# Side-chain replacements in a nanobody against a MarR-type protein

The target is an HTH marR-type domain-containing protein from Secundilactobacillus.

Target sequence: MTEINFTDSLYFASVRFTKILTKRCTQQFKRAALSPACAFILMSLNGDDTTTPTQLADILSVDQSTITRSLNQLEQRTLIKRENAGRHVVVSLTIDGRQLQPTLARLWTDLNRSYQTMFTVNDESQLCALLKSSLTRALKE

Starting nanobody, numbered sequentially along the chain: EVQLVESGGGLVQAGESLRLSCAASGSTSNIGYMGWYRQPPGKQREGVAAINDRDKARYAESVKGRFAISKANAKNTVYLQMNSLRPEDTAVYYCKVEAGFSSYWGQGTQVTVSS

Here is the predicted structure of the unmutated complex.
């Protein structure tokens, strides 16, 4: 009898864990009728910040097509505005987008509280440090 | 913006107690998480204790039963009571606060426990 143990592999362990994190994130921001990508775009623009779609893609580590769809959805809901600044498009919050920021902060706090139930404080800090250092090494190759 | 100032560190003998405090100032209306981390000599920073906006405390296994985290919301201050100190508790202790979408760190306070 052949038995494959996917749980021991880095790839499948990471995918399974990421799915849990993503499910909770999606459920949390759904309470404001937002996808995670849309919520993170709004949070990135908090205050007087402006940015470009390319910068958003870099900040959020998502592809350009996801940013484009999310910006279209947010603009349709009048939460952001896009303006030409020379050769670039600049994205900023509308008044309604700014008024949503306290709700986003609460949802973010609640999401992180949900994640905290999965760890001791030491295990959480060690996992984050290991992921950061591993990413740094991977990007230098 | 939030500024954090730790105090209460020092040199003590094994078995003694210390109380650390961390005062937050600035834009403090949205604090959702306060915690203590430490960096032992030659090691990476590790989590020690944290308390969330629902007053639920979490601890590293190595400090459970000896350390207690608490907060005074009116003063935006978090405390770490450290009892039964051991030489392995020697580290720079850092305060961390999460407010809004950002995390803030203090500059650290040295705790040294001699045998």
């Amino acid at each position: 009898m052949t038995e494959i143990n996917f749980t021991d592999s880095l790839y499948f362990a990471s995918v399974r864990f990421t799915k849990i994190l993503t499910k909770r994130c999606t459920q949390q921001f759904k309470r404001a009728a937002l996808s995670p990508a849309c919520a993170f775009i709004l949070m990135s623009l908090n205050g007087d910040d402006t940015t470009t779609p390319t910068q958003l893609a870099d900040i959020l580590s998502v592809d350009q097509s996801t940013i484009t769809r999310s910006l279209n959805q947010l603009e349709q809901r009048t939460l952001i505005k896009r303006e030409n600044a020379g050769r670039h498009v600049v994205v900023s919050l509308t008044i309604d987008g700014r008024q949503l920021q306290p709700t986003l902060a609460r949802l973010w706090t609640d999401l992180n509280r949900s994640y905290q139930t999965m760890f001791t404080v030491n295990d959480e800090s060690q996992l984050c440090a290991l992921l950061k250092s591993s990413l740094t090494r991977a990007l230098k190759e | 913006e939030v500024q954090l100032v730790e105090s209460g560190g020092g040199l003590v003998q094994a078995g003694e107690s210390l109380r650390l405090s961390c005062a937050a100032s600035g834009s403090t209306s949205n604090i959702g998480y306060m915690g203590w981390y430490r960096q032992p000599p030659g090691k990476q920073r590790e989590g020690v204790a944290a308390i969330n906006d629902r007053d639920k405390a979490r601890y590293a296994e190595s400090v459970k039963g000896r350390f207690a985290i608490s907060k005074a919301n009116a003063k935006n201050t978090v405390y770490l009571q450290m009892n039964s100190l051991r030489p392995e508790d020697t580290a720079v202790y850092y305060c961390k606060v999460e407010a809004g979408f950002s995390s803030y760190w203090g500059q650290g306070t040295q705790v040294t426990v001699s045998s």

All structures and binding effects here are computed, and only experiments could confirm them.

## Mutant 1: D53I, E98D, F101S

In the starting nanobody, our first parent, Asp53 of CDR2 forms a salt bridge with target Arg113. In CDR3, Glu98 grazes target Asn112, and Phe101 rests against target Met43, Asn46, Leu104, Ala105 and Trp108.

Predicted binding is greatly reduced, and the parent stays. No reliable pose emerges. Losing both a charge pair and an aromatic ring on a largely hydrophobic patch is a plausible cause.

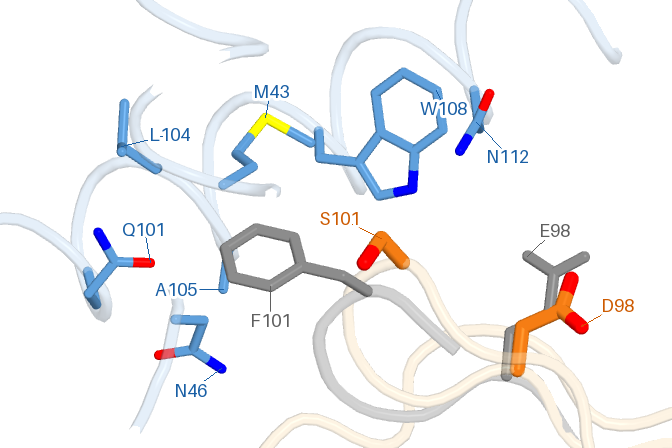
F101S and E98D overlaid on the parent's pose near target Met43, Leu104, Trp108 and Asn112, with old side chains gray, new ones orange and target residues blue. Each close-up shows one of several predicted models, with close polar atoms joined by dashes; the discussion ignores those that don't recur across predictions.

## Mutant 2: N52Y, R58V

Both positions lie in CDR2. Asn52 brushes target Arg113 and Gln116. Arg58 lies against target Gln116 and Val121, hydrogen-bonds to the Phe119 backbone and pairs with Glu124.

The combination is computed to be highly unfavorable and is dropped. The model cannot place this nanobody with confidence. Valine cannot reproduce arginine's polar contacts, and tyrosine may crowd position 52.

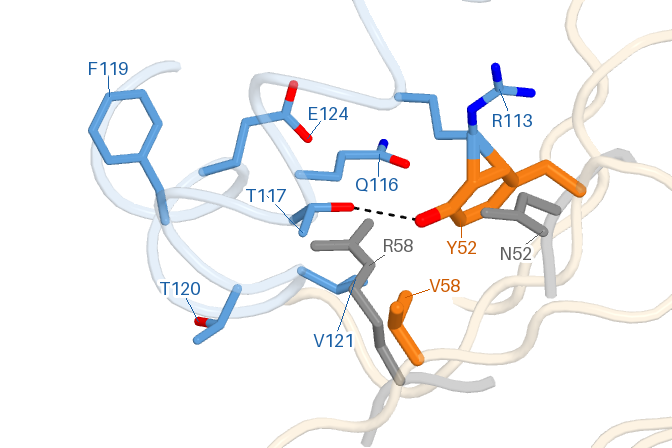
R58V and N52Y near target Arg113, Gln116, Phe119, Val121 and Glu124.

## Mutant 3: Y33R, F101Y

Tyr33 in CDR1 leans on target Gln116, while Phe101 occupies the patch around target Met43 and Trp108.

Predicted binding is improved, and this mutant becomes the parent. Arg33 keeps the Gln116 contact and adds a salt bridge to target Glu124. Tyr101 preserves the ring's packing and hydrogen-bonds to target Gln101, including its backbone. Either replacement could explain the gain.

Elsewhere, binder Asn30 meets target Ala105, binder Gly47 makes a backbone hydrogen bond to target Asn122, and binder Asp53 approaches the like-charged target Asp110. Binder Arg58 gives up its packing and its Glu124 salt bridge.

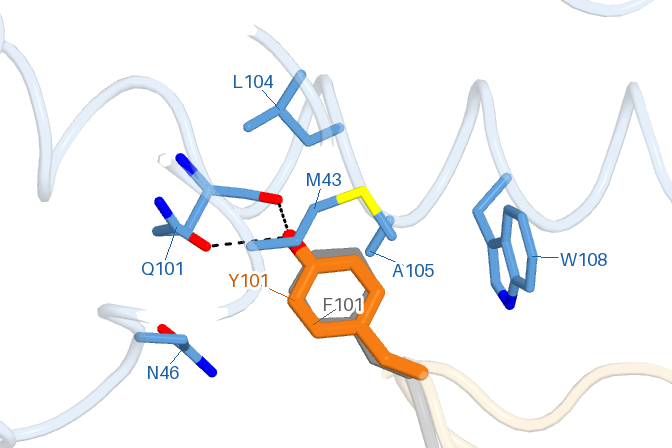
F101Y among target Met43, Asn46, Gln101, Leu104, Ala105 and Trp108.

## Mutant 4: N30L, R33K, G100S

In CDR1, Asn30 touches target Ala105, and Arg33 engages target Gln116 and Glu124. Gly100 in CDR3 skims target Trp108.

This set is predicted to be very harmful, so the parent is retained. No dependable pose is found. Lysine preserves the charge, so one suspect is the loss of glycine, whose flexibility may help position the neighboring Tyr101.

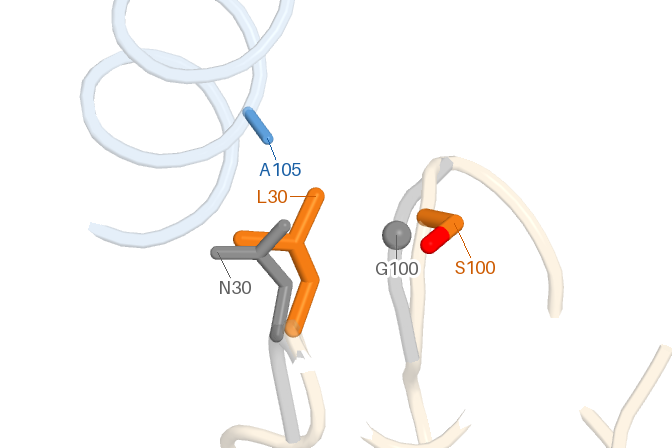
N30L and G100S overlaid on the parent's pose, with target Ala105.

## Mutant 5: D53N, Y59F, G100H

In this parent, Asp53 bridges target Arg106 and Arg113. Tyr59 in CDR2 lightly contacts target Val121, as Gly100 does target Trp108.

Predicted binding is sharply reduced, and nothing is carried forward. The binding arrangement becomes uncertain. Asparagine resembles aspartate but lacks the charge that suits the arginines, and histidine may be too bulky at position 100.

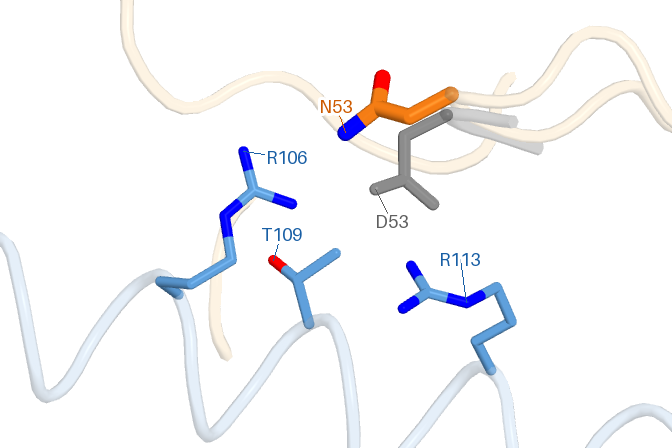
D53N overlaid on the parent's pose beside target Arg106, Thr109 and Arg113.

## Mutant 6: R54E, A57I, Y101F

In CDR2, Arg54 lies against target Arg113 despite their like charges, and Ala57 makes no lasting contact. Tyr101 packs into its patch and bonds to target Gln101.

The mutant is computed to be unfavorable and is set aside. Glu54 gains a salt bridge with target Arg113, and Ile57 remains off the interface. Phe101 packs as before but loses the hydrogen bonds, which may outweigh the new charge pair.

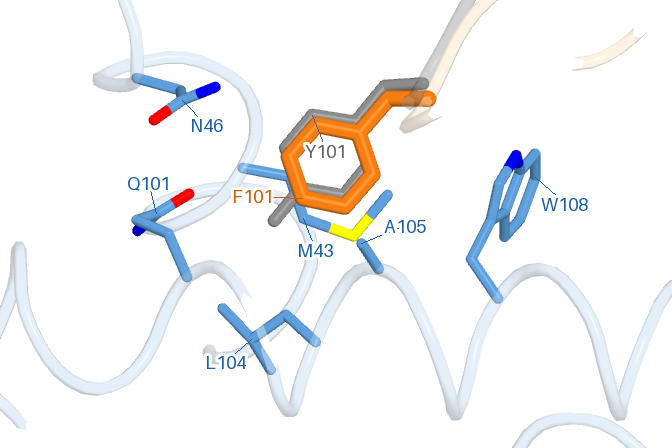
Y101F with target Met43, Asn46, Gln101, Leu104, Ala105 and Trp108.

## Mutant 7: G32S, G100R, Y101I

Gly32 in CDR1 grazes target Thr109. Gly100 and Tyr101 both meet target Trp108, the tyrosine as part of its wider patch.

These replacements are predicted to be severely harmful, leaving the parent in place. The model settles on no convincing complex. Isoleucine is hydrophobic but has neither a flat ring nor a hydroxyl, and replacing the glycines may strain the loops.

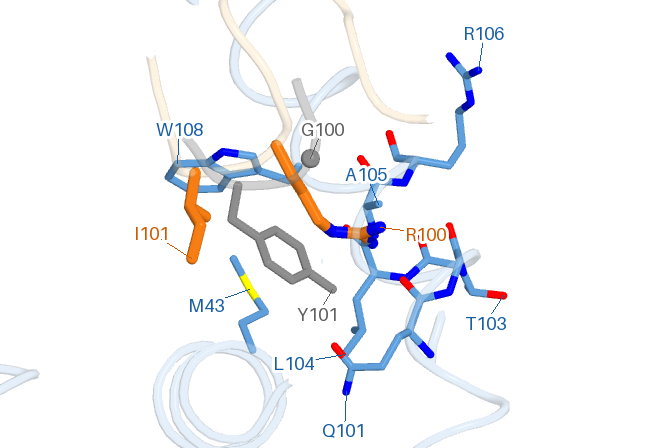
Y101I and G100R overlaid on the parent's pose near target Met43, Gln101, Leu104 and Trp108.

## Mutant 8: R33F, R54E, Y101F

Arg33 contacts target Gln116 and Glu124, Arg54 adjoins target Arg113, and Tyr101 bonds to target Gln101.

Predicted binding is much reduced, and the parent stands. Glu54 and Phe101 behave as in mutant 6, while Phe33 hardly reaches Gln116 and loses the salt bridge. Binder Arg58 regains packing on Gln116, but binder Asn30 leaves target Ala105. The steeper fall suggests that phenylalanine suits position 33 poorly, although mutant 6 also differs at position 57.

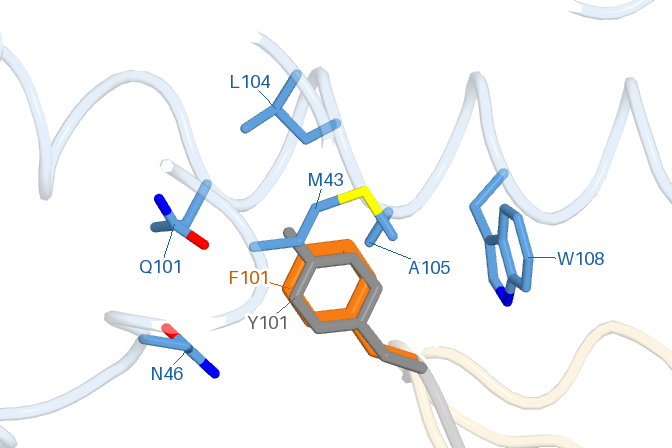
Y101F beside target Met43, Gln101, Leu104 and Trp108.

## Mutant 9: D53R, G100R, Y101N

Asp53 pairs with target Arg106 and Arg113, while Gly100 and Tyr101 face the patch containing target Trp108.

The result is computed to be strongly unfavorable, and the mutant is discarded. No pose is trustworthy. Arg53 would probably repel the target's arginines, and asparagine is too small and polar to replace the ring's packing.

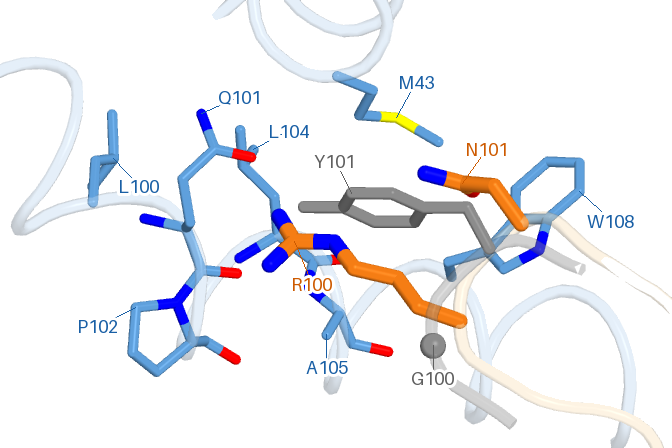
Y101N and G100R overlaid on the parent's pose near target Met43, Gln101, Leu104 and Trp108.

## Mutant 10: R33E, A99V, Y101F

Arg33 pairs with target Glu124 and touches Gln116. Ala99 in CDR3 has no persistent contact, and Tyr101 bonds to target Gln101.

Predicted binding is essentially unchanged, so the parent is kept. Glu33 sits near the like-charged Glu124 but packs against Gln116 and hydrogen-bonds to it. Val99 makes no steady contact, and Phe101 loses target Gln101 and Asn46.

Meanwhile, binder Tyr37 and Arg58 gain packing on target Val121, and Arg58 also on Gln116. These gains may offset the losses. Neither the Arg33 salt bridge nor the Tyr101 hydroxyl appears indispensable.

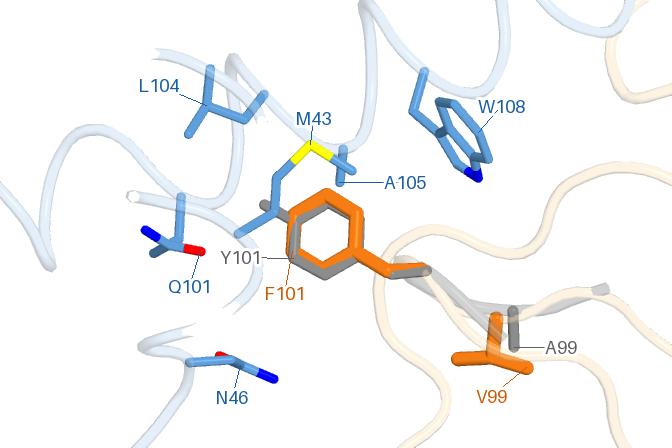
Y101F and A99V near target Met43, Asn46, Gln101 and Trp108.

## Mutant 11: N30D, Y101F

Asn30 rests on target Ala105, and Tyr101 combines ring packing with hydrogen bonds to target Gln101.

The pair is predicted to be harmful and is not adopted. Both new residues keep their packing, but the Gln101 bonds disappear. As in mutant 6, the missing hydroxyl is a likely contributor, though placing a charge against alanine could also be costly.

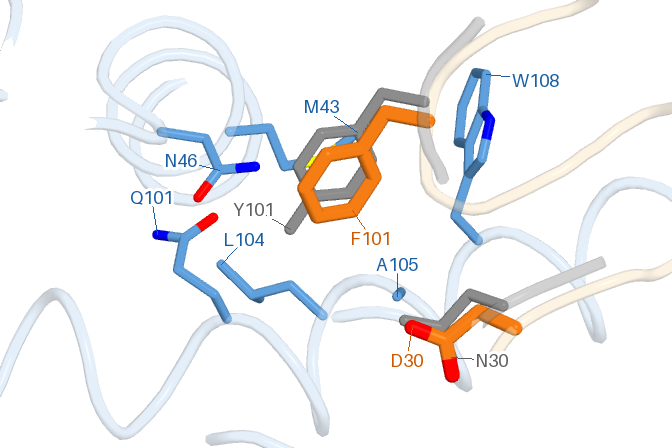
Y101F and N30D near target Gln101, Leu104, Ala105 and Trp108.

## Mutant 12: N30W, N52L, R58Y

Asn30 contacts target Ala105, and Asn52 skims target Arg113 and Gln116. Arg58 now hydrogen-bonds to the backbones of target Gln116 and Phe119.

Predicted binding is drastically reduced, and the parent remains. The nanobody has no well-defined placement. Tyrosine may be unable to reproduce the backbone bonds, while tryptophan or leucine could crowd its neighbors.

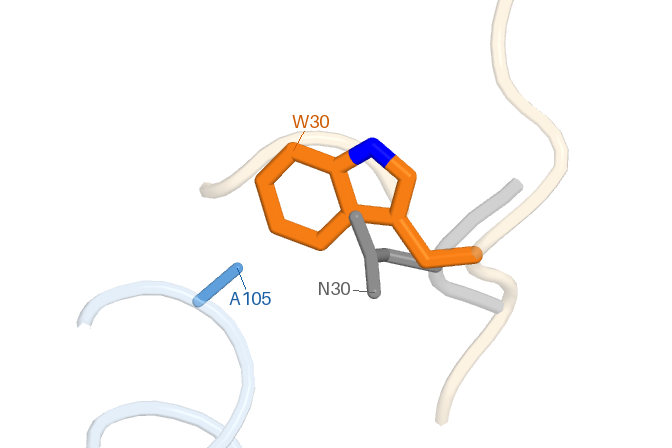
N30W overlaid on the parent's pose beside target Ala105.

## Mutant 13: R54Y, Y59A

Arg54 lies along target Arg113, and Tyr59 just reaches target Val121.

This mutant is computed to be very unfavorable and is left behind. It yields no reliable pose, which the modest contacts of the old residues do not explain.

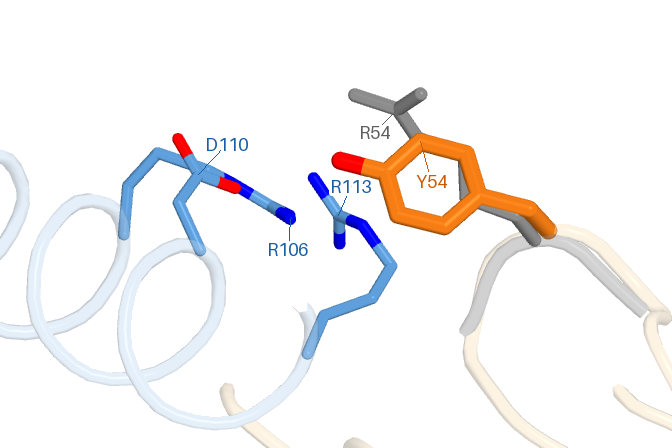
R54Y overlaid on the parent's pose near target Arg106, Asp110 and Arg113.

## Mutant 14: N30H, D53R, E98K

Asn30 meets target Ala105, Asp53 bridges target Arg106 and Arg113, and Glu98 now brushes target Gln116.

Together the replacements are predicted to be highly harmful, and the parent holds. No credible pose is obtained. Both charge reversals make the binder more positive near an arginine-bearing helix, so repulsion is a reasonable explanation.

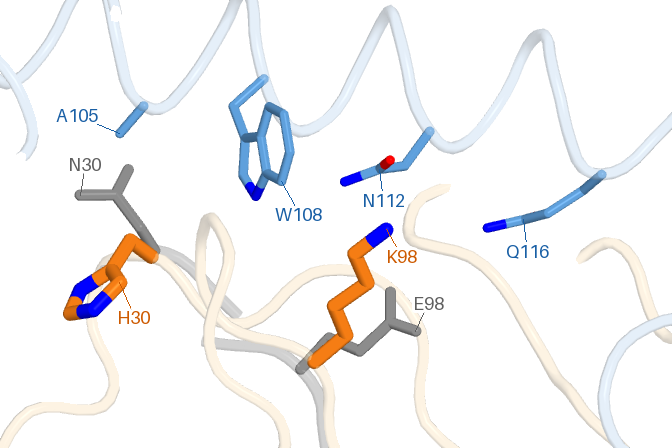
N30H and E98K overlaid on the parent's pose near target Ala105, Trp108, Asn112 and Gln116.

## Mutant 15: N30M, R58K, Y59D

Asn30 touches target Ala105, Arg58 bonds to the backbones of target Gln116 and Phe119, and Tyr59 grazes target Val121.

Predicted binding is improved, and this mutant becomes the parent. Met30 extends its packing to target Arg106 as well as Ala105. Lys58 preserves the backbone bonds, and Asp59 still only grazes Val121. Methionine's flexible, nonpolar chain may supply the gain, but no mutant isolates it.

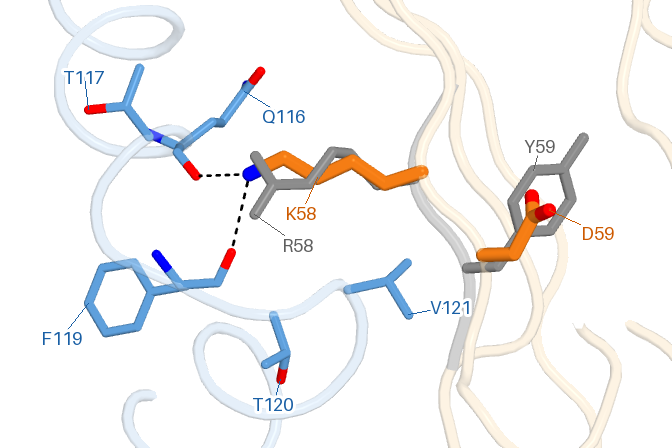
R58K and Y59D near target Gln116, Phe119 and Val121.

## The resulting design

Mutant 15 is the best overall, carrying N30M, Y33R, R58K, Y59D and F101Y. Its predicted binding is greatly improved over the start, with moderate confidence in the modelled interface.

Final sequence: EVQLVESGGGLVQAGESLRLSCAASGSTSMIGRMGWYRQPPGKQREGVAAINDRDKAKDAESVKGRFAISKANAKNTVYLQMNSLRPEDTAVYYCKVEAGYSSYWGQGTQVTVSS

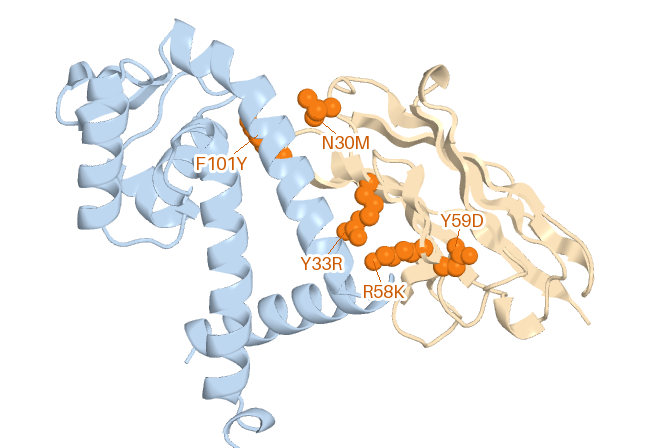
The final complex, with the target pale blue, the binder pale orange and side chains that differ from the start shown as orange spheres.

## What this target wants

The predictions favor an aromatic ring at binder position 101, against target Met43, Asn46, Leu104, Ala105 and Trp108, preferably tyrosine to reach Gln101. They also favor aspartate at 53, facing target Arg106 and Arg113, and a long hydrogen-bond donor, lysine or arginine, at 58 for the Gln116 and Phe119 backbones.

Position 33 appears to suit a long polar side chain against target Gln116: arginine also pairs with Glu124, though glutamate is tolerated in one combination. Methionine at 30 fits against target Ala105 and Arg106.

The predictions argue against removing the ring at 101, losing the negative charge at 53, putting valine or tyrosine at 58, or replacing Gly100 or Asn52. Each was tested only alongside other replacements, so these cautions are inferences. A new salt bridge at position 54 is likewise no guarantee of better predicted binding.